Substitutions in a nanobody designed against a Chitiniphilus protein

The target was a nucleotidyltransferase domain-containing protein from Chitiniphilus, possibly a single domain of it: MSMEISNTWRRNELKVKLESLSDRGYQERVWVEGIMPHGVVHDDFDLAVHFIFDDTDLADDIQSCIGEFLFNQYEVDCVALVVKSIDVVFDRYGINRSDGFYIKTPEWDDVVFYAGKALSKLNELDEK

The starting nanobody, numbered sequentially like the target: EVQLVESGGGLVQAGGSLRLSCVASGIQFERHYFAWYRQPPGNERDWVATILGGSIFYADSVKGRFTVSRDNAKNTLYLQMNSLEPEDTATYYCWDIRSDIWGQGTLVTVSS

Backbone model:
């Protein structure tokens, strides 16, 4: 079945967040050291958190995102692990730490890994 | 290396029950997350259920009839299938989402 979605701008925003979550060098340079990419006013971990937990249904009802900005259940399963991995970090350390604190925790390895895996899956399905 | 082996498939009458197992090796099982998918004859793989730690999600077509569980001590994922229907006929696969490894599948045939 050809995959169709109704909200390509949300899908693109998700890919941007997954890219930043999967890139330790970007996190250190941008989130911790404050060296923003050209044309970017501000970026940090909190923007990814708001996108996932507040702005979309990714944390509350990820199944409802199929047809909106996710193609199928394979993407849901991959993105759900990103959300779960962030939940694990917050459950262990609380929600009031600096970005530099979070990215140095052992549990952050899973955030980086699953974000990369999810981004790869979205890119794979976009290319067909 | 990572291996997943499904078992427990077979022929069963409509209304019957089966329990599938997926035994994993080569991983720290408790740190991995799994899903069950099925492929009906001549069709694409369909999602059945996903288990993320304490959260379990089911496709609408199996809710109330299928139950996923895991036993970390035995490195085993289970799918209990009750009230089976002919439409449940498929090869059932387990998927380790972290490693992106699939099992070989186990065939379930539900006769009317």

All structures and binding outcomes here came from computational prediction, and none was measured in an experiment.

The first mutant carried I97V in CDR3, where the nanobody's Ile97 lay against the target's Asp77 and Leu81. Predicted binding was much weaker than for the starting sequence, which remained the working design. No reliable binding arrangement emerged. Valine is one carbon shorter than isoleucine and may have left a gap beside Leu81.

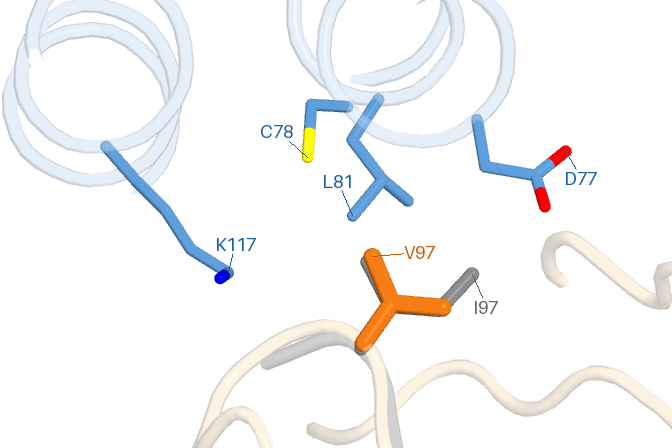
I97V is shown with the old side chain in gray, the new one in orange and target residues Asp77, Cys78, Leu81 and Lys117 in blue. Each close-up shows one of several predicted models, with close polar atoms joined by dashes; only those that persist from model to model count as bonds in the text.

The second mutant combined R31W in CDR1 with L52F in CDR2. Arg31 only grazed the target's Asp110 and Tyr114, while Leu52 rested on its Ala80 and Leu81. The pair was predicted to be deleterious and was dropped. The modelled complex was uncertain, and either bulky ring could have been responsible.

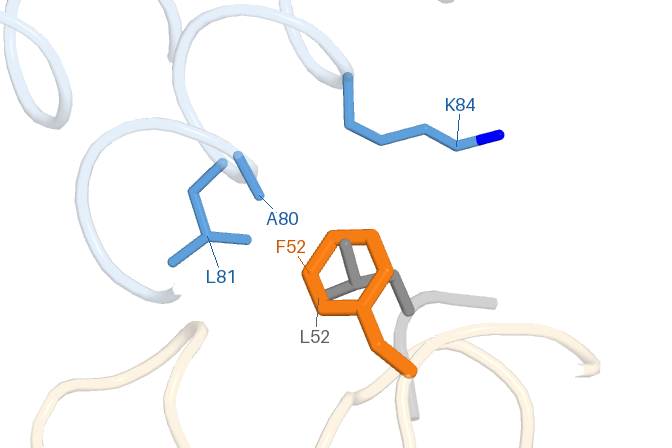
L52F is shown with target Ala80, Leu81 and Lys84.

Y33W was then paired with I97V. Tyr33, in CDR1, contacted the target's Leu81, Lys84 and Tyr114, and Ile97 contacted its Asp77 and Leu81. Predicted affinity fell sharply, and the pair was discarded. No dependable placement was found. Since I97V had done as much by itself, this revealed little about the tryptophan.

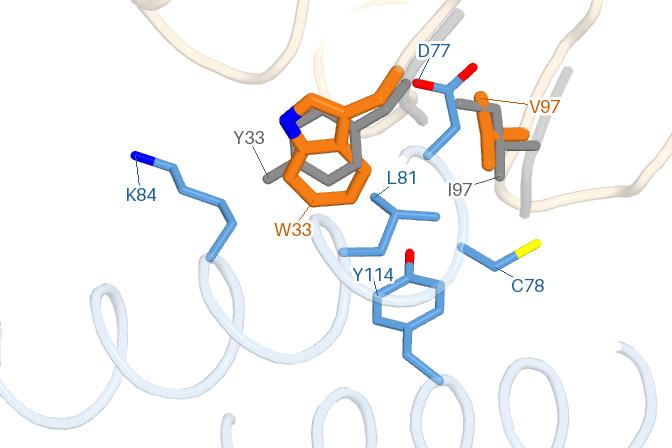
I97V and Y33W are shown with target Asp77, Cys78, Leu81, Lys84 and Tyr114.

L52T put a small polar side chain in place of the leucine on the target's Ala80 and Leu81. It was expected to hurt greatly and was not kept. The nanobody could not be positioned with confidence. Threonine offers less hydrocarbon surface and brings a hydroxyl, probably a poor match for this nonpolar patch.

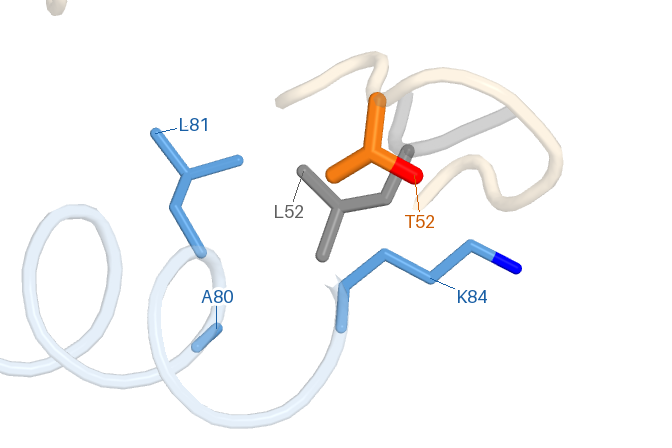
L52T is shown with target Ala80, Leu81 and Lys84.

Y33W was next made alone, enlarging the ring that met the target's Leu81, Lys84 and Tyr114. It was predicted to be strongly deleterious, so the working design stood. Again there was no trustworthy complex to inspect, but the fused rings of tryptophan may have been too wide for this space.

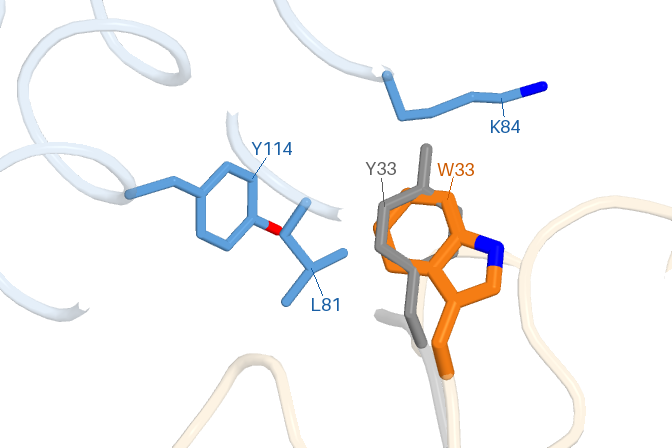
Y33W is shown with target Leu81, Lys84 and Tyr114.

R98A truncated a CDR3 arginine that formed a salt bridge with the target's Asp110, lay against Phe113 and Tyr114, and hydrogen-bonded to Tyr114. Predicted binding was stronger, and this mutant became the working design. Ala98 still touched both aromatic residues, and the nanobody's Trp95 and Ile97 now reached the target's Cys78, although Asp100 lost its salt bridge to target Lys117. Removing the long side chain may have let CDR3 settle closer. Exposed salt bridges often contribute little, because water competes for both charges.

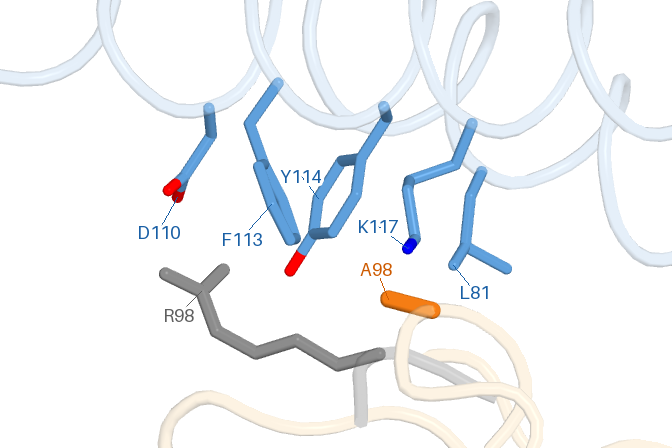
R98A is shown with target Leu81, Asp110, Phe113, Tyr114 and Lys117.

Y33H placed a smaller ring where tyrosine touched the target's Leu81, Lys84 and Tyr114. It was predicted to be beneficial and was carried forward with R98A. His33 kept the Leu81 contact, gave up Lys84 and hydrogen-bonded to Tyr114. That bond came and went in later models, so the compact size may have mattered more, which would also fit the tryptophan result.

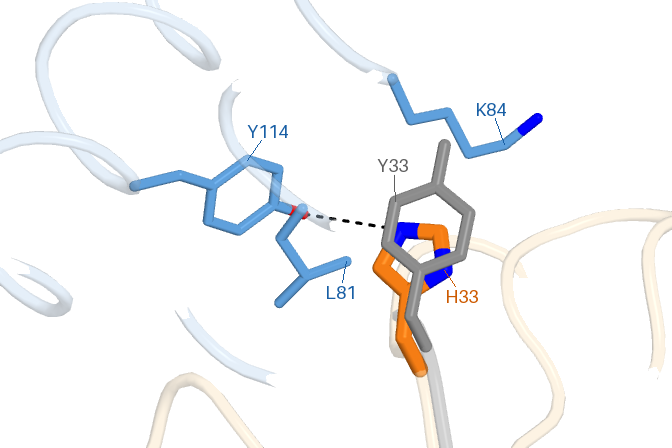
Y33H is shown with target Leu81, Lys84 and Tyr114.

W95V and A98H were made together in CDR3. Trp95 lay on the target's Tyr74 and Asp77, and Ala98 on its Tyr114. Predicted affinity fell steeply, and neither was retained. Val95 hardly reached Tyr74, whereas His98 contacted Phe113 and hydrogen-bonded to Tyr114. CDR3 gained polar bonds to the target's Tyr74 and Lys117, but the nanobody's Tyr37, Trp47 and Leu52 lost their links to Asp77, Gln63 and Ala80, respectively. Losing the broad tryptophan surface was a plausible cause, though neither substitution was tested alone.

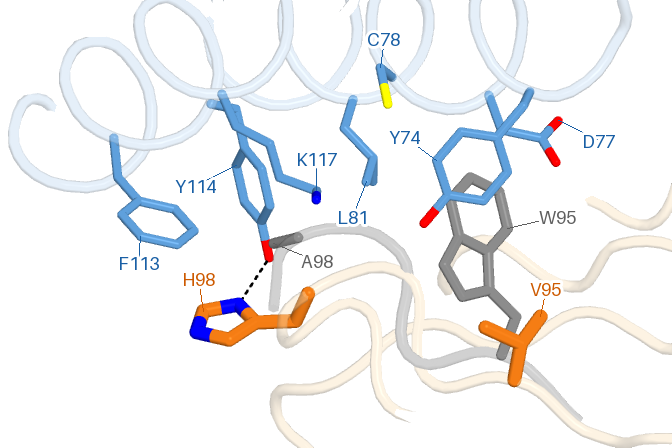
W95V and A98H are shown with target Tyr74, Asp77, Phe113, Tyr114 and Lys117.

L52I moved the branch point of the side chain resting on the target's Ala80 and Leu81. It was expected to help and joined the working design. Ile52 kept both contacts and added the target's Lys84. Because the two isomers have essentially the same size and hydrophobicity, the gain probably came from shape.

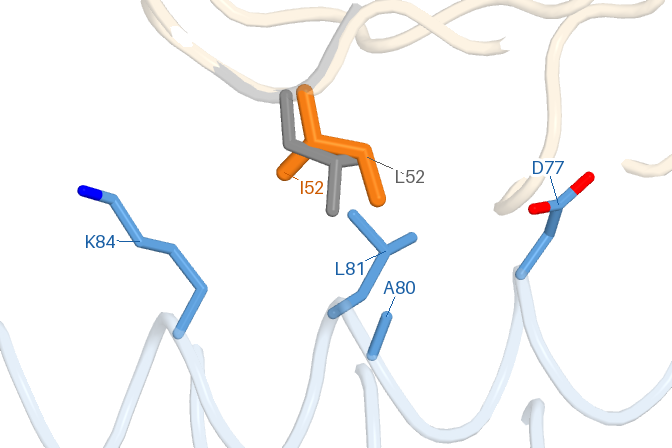
L52I is shown with target Asp77, Ala80, Leu81 and Lys84.

Another CDR3 mutant combined I97Y and A98G. Ile97 contacted the target's Asp77, Cys78 and Leu81, and Ala98 its Tyr114. Predicted binding was far weaker, and both were discarded. Tyr97 hydrogen-bonded to Asp77 but lost Cys78, and Gly98 only brushed Phe113 and Tyr114. The nanobody shifted, gaining CDR2 contacts while its Tyr37 lost hydrogen bonds to the target's Tyr74 backbone and Asp77, and Trp95 left Asp77. An oversized ring, a more flexible loop or both could have displaced it.

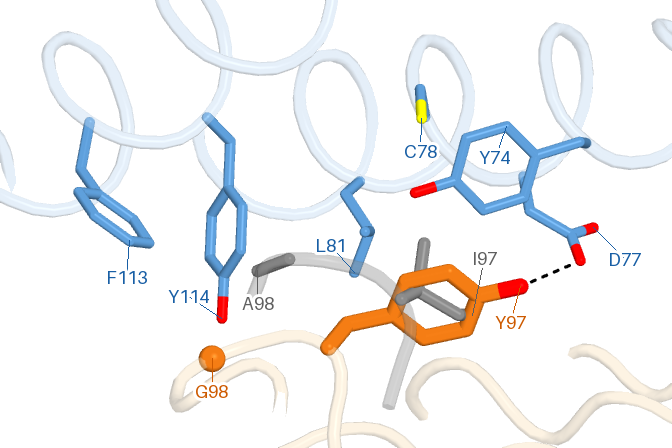
I97Y and A98G are shown with target Asp77, Cys78, Leu81, Phe113 and Tyr114.

E30D shortened a CDR1 glutamate that had no lasting contact with the target. It was predicted to be neutral, and the working design kept Glu30. Aspartate made no persistent contact either, and preserving the charge away from the interface presumably changed little.

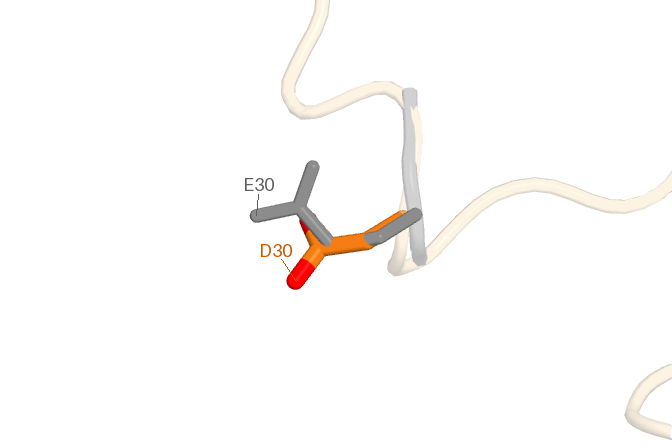
E30D is shown with no target residue close enough to be drawn.

I52Y introduced an aromatic ring where isoleucine met the target's Ala80, Leu81 and Lys84. Predicted affinity dropped a long way, so Ile52 stayed. Tyr52 kept Ala80 and Leu81 and hydrogen-bonded to the target's Asp77, but lost Lys84. The new bond apparently could not compensate for a flat ring on a patch better suited to a branched aliphatic group.

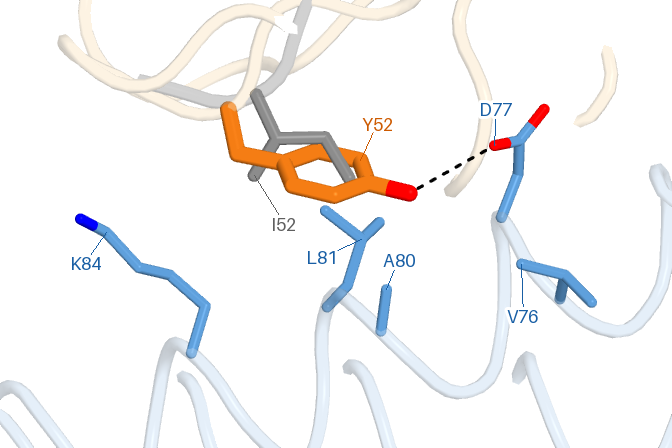
I52Y is shown with target Asp77, Ala80, Leu81 and Lys84.

D100R reversed a charge in CDR3. Asp100 by now formed a salt bridge with the target's Lys121, while also lying near the like-charged Glu124. The substitution was predicted to be highly deleterious and was set aside. No convincing complex formed in the model. Repulsion from the target's Lys117 and Lys121 probably outweighed any attraction to Glu124.

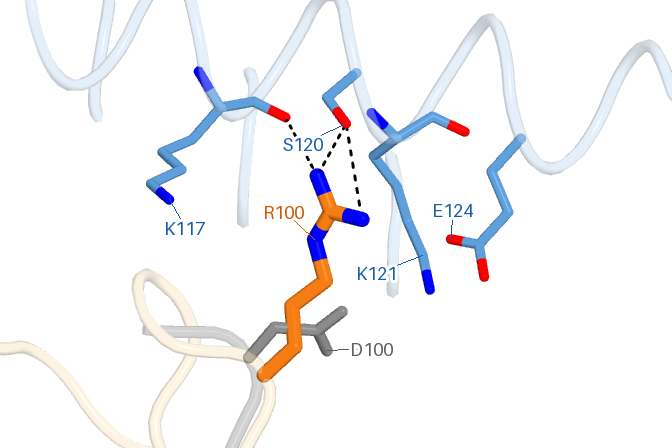
D100R is shown with target Lys117, Ser120, Lys121 and Glu124.

D100Q instead put a neutral amide in place of the aspartate near the target's Lys121 and Glu124. Predicted binding was weaker, and Asp100 was retained. Gln100 hydrogen-bonded to the backbone of target Lys117, but the salt bridge was gone, as was the bond from the nanobody's Tyr37 to the target's Tyr74 backbone. The milder penalty than with arginine suggested that charge mattered here.

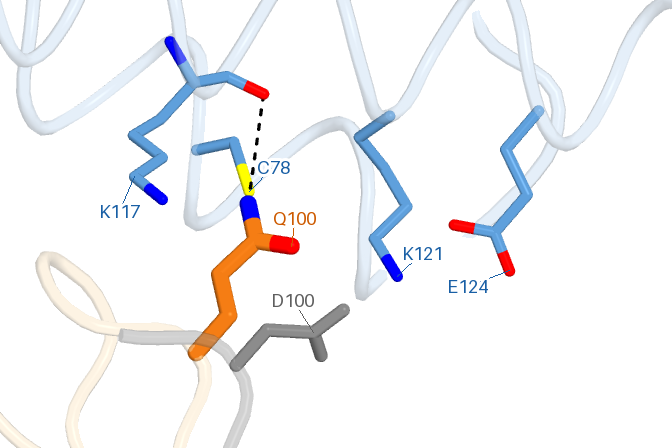
D100Q is shown with target Lys117, Lys121 and Glu124.

R31K exchanged one positive residue for another in CDR1, where Arg31 now had a salt bridge to the target's Asp110. Predicted affinity was about the same, and arginine stayed. Lys31 lost the bridge and only skimmed the target's Tyr114, to which His33 regained a hydrogen bond. The peripheral bridge was probably worth little, or its loss was offset.

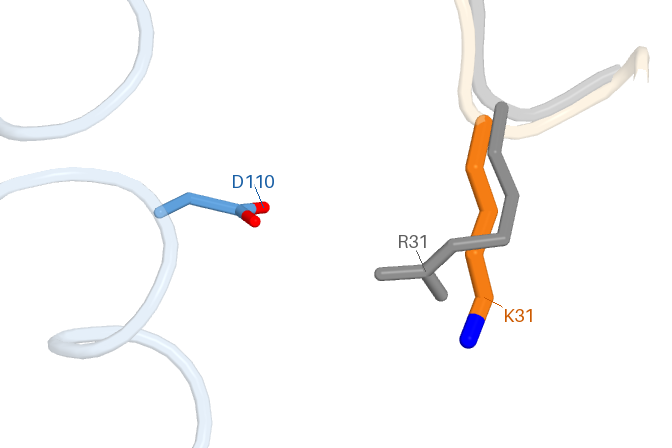
R31K is shown with target Asp110.

T50I replaced a CDR2 threonine that both touched and hydrogen-bonded to the target's Asp77. It was expected to hurt severely and was not adopted. Ile50 still lay against Asp77 but could not bond to it. The nanobody's Tyr37 also lost its bond to the target's Tyr74 backbone, although His33 bonded to target Tyr114. Covering a carboxylate while removing its polar partner is costly, and that was the likely problem.

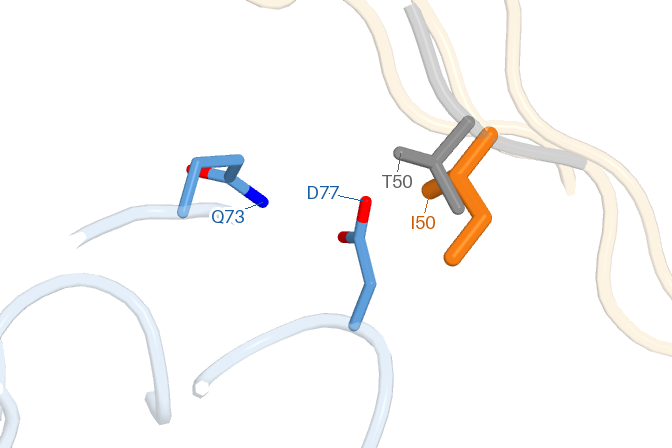
T50I is shown with target Gln73 and Asp77.

D100E lengthened the acidic side chain that paired with the target's Lys121 near Glu124. Predicted affinity fell, leaving the working design unchanged. Glu100 kept the salt bridge, and the backbone of Ala98 gained a bond to target Lys117. However, Tyr37 lost its bonds to the target's Tyr74 backbone and Asp77, and Trp95 lost contact with Asp77. The extra methylene may have nudged the nanobody out of place, suggesting that length mattered as well as charge.

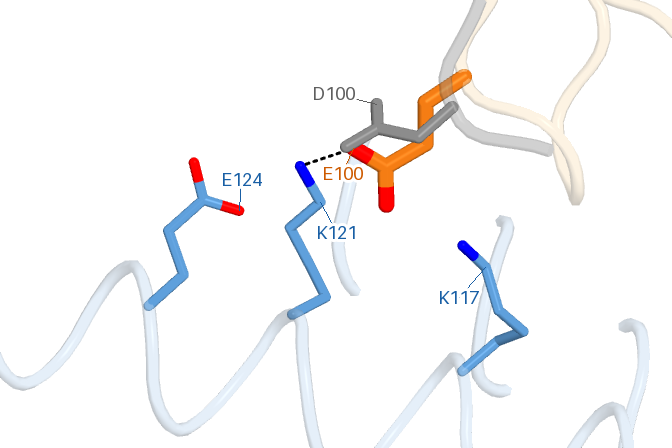
D100E is shown with target Lys117, Lys121 and Glu124.

R31Q was combined with I52V. Arg31 paired with the target's Asp110, and Ile52 covered its Ala80, Leu81 and Lys84. The mutant was predicted to be deleterious and was left behind. Gln31 made only glancing contact with target Tyr114, and Val52 no longer reached Ala80. Since R31K had lost the same salt bridge without penalty, the shorter valine was the likelier cause, though it was not isolated.

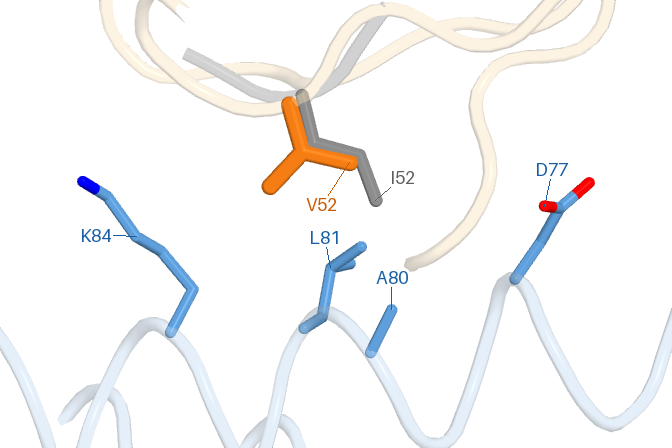
I52V is shown with target Asp77, Ala80, Leu81 and Lys84.

E30D returned alongside F57R in CDR2. Neither Glu30 nor Phe57 had a consistent target contact. Predicted binding was stronger, and both entered the working design. Asp30 remained uninvolved, while Arg57 hydrogen-bonded to the target's Gln63 and formed a salt bridge with Asp77. As E30D alone had been neutral, the arginine probably supplied the gain, even though the nanobody's Tyr37 lost its bonds to Asp77 and the Tyr74 backbone.

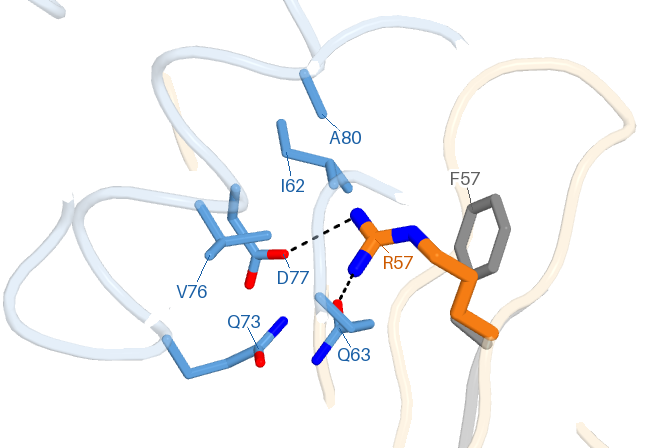
F57R is shown with target Ile62, Gln63, Gln73 and Asp77.

This mutant was the best overall, carrying E30D, Y33H, L52I, F57R and R98A. Its interface was modelled with confidence, and its predicted binding was much stronger than at the start.

Its sequence was: EVQLVESGGGLVQAGGSLRLSCVASGIQFDRHHFAWYRQPPGNERDWVATIIGGSIRYADSVKGRFTVSRDNAKNTLYLQMNSLEPEDTATYYCWDIASDIWGQGTLVTVSS

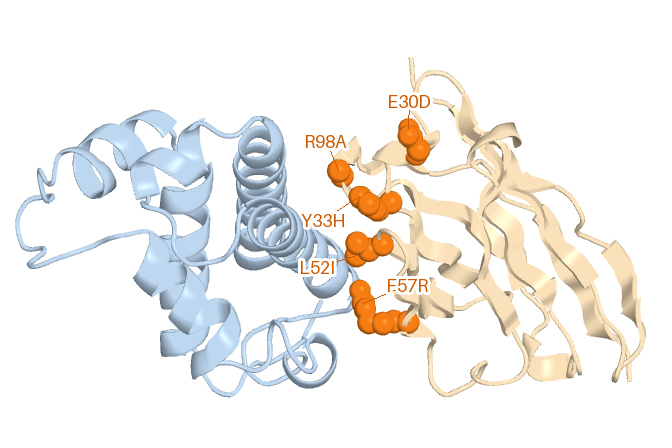
The final complex is shown with the target in pale blue, the nanobody in pale orange and the substituted side chains as orange spheres.

Overall, the predictions favored a binder centered on the target's helical stretch from Gln73 to Lys84. Target Asp77 was best served by polar partners, a small hydroxyl at nanobody position 50 and an arginine at 57. The neighboring Cys78, Ala80 and Leu81 suited branched hydrocarbon, with isoleucine preferred at both 52 and 97. Trp95 and the framework residues Tyr37, Trp47 and Trp102 supplied aromatic packing across the target's Gln63, Gln73 and Tyr74, although only Trp95 was varied, and never alone. Near target Tyr114, compact residues were favored, histidine at 33 and alanine at 98, and target Lys121 was best matched by a short acid at 100. Positions 30 and 31 tolerated conservative changes.

The predictions argued against tryptophan at 33, a nonpolar residue at 50, threonine or tyrosine at 52, valine at 97, and longer side chains at 100, especially a positive one. Extra hydrogen bonds did not improve predicted binding when they came at the expense of close packing.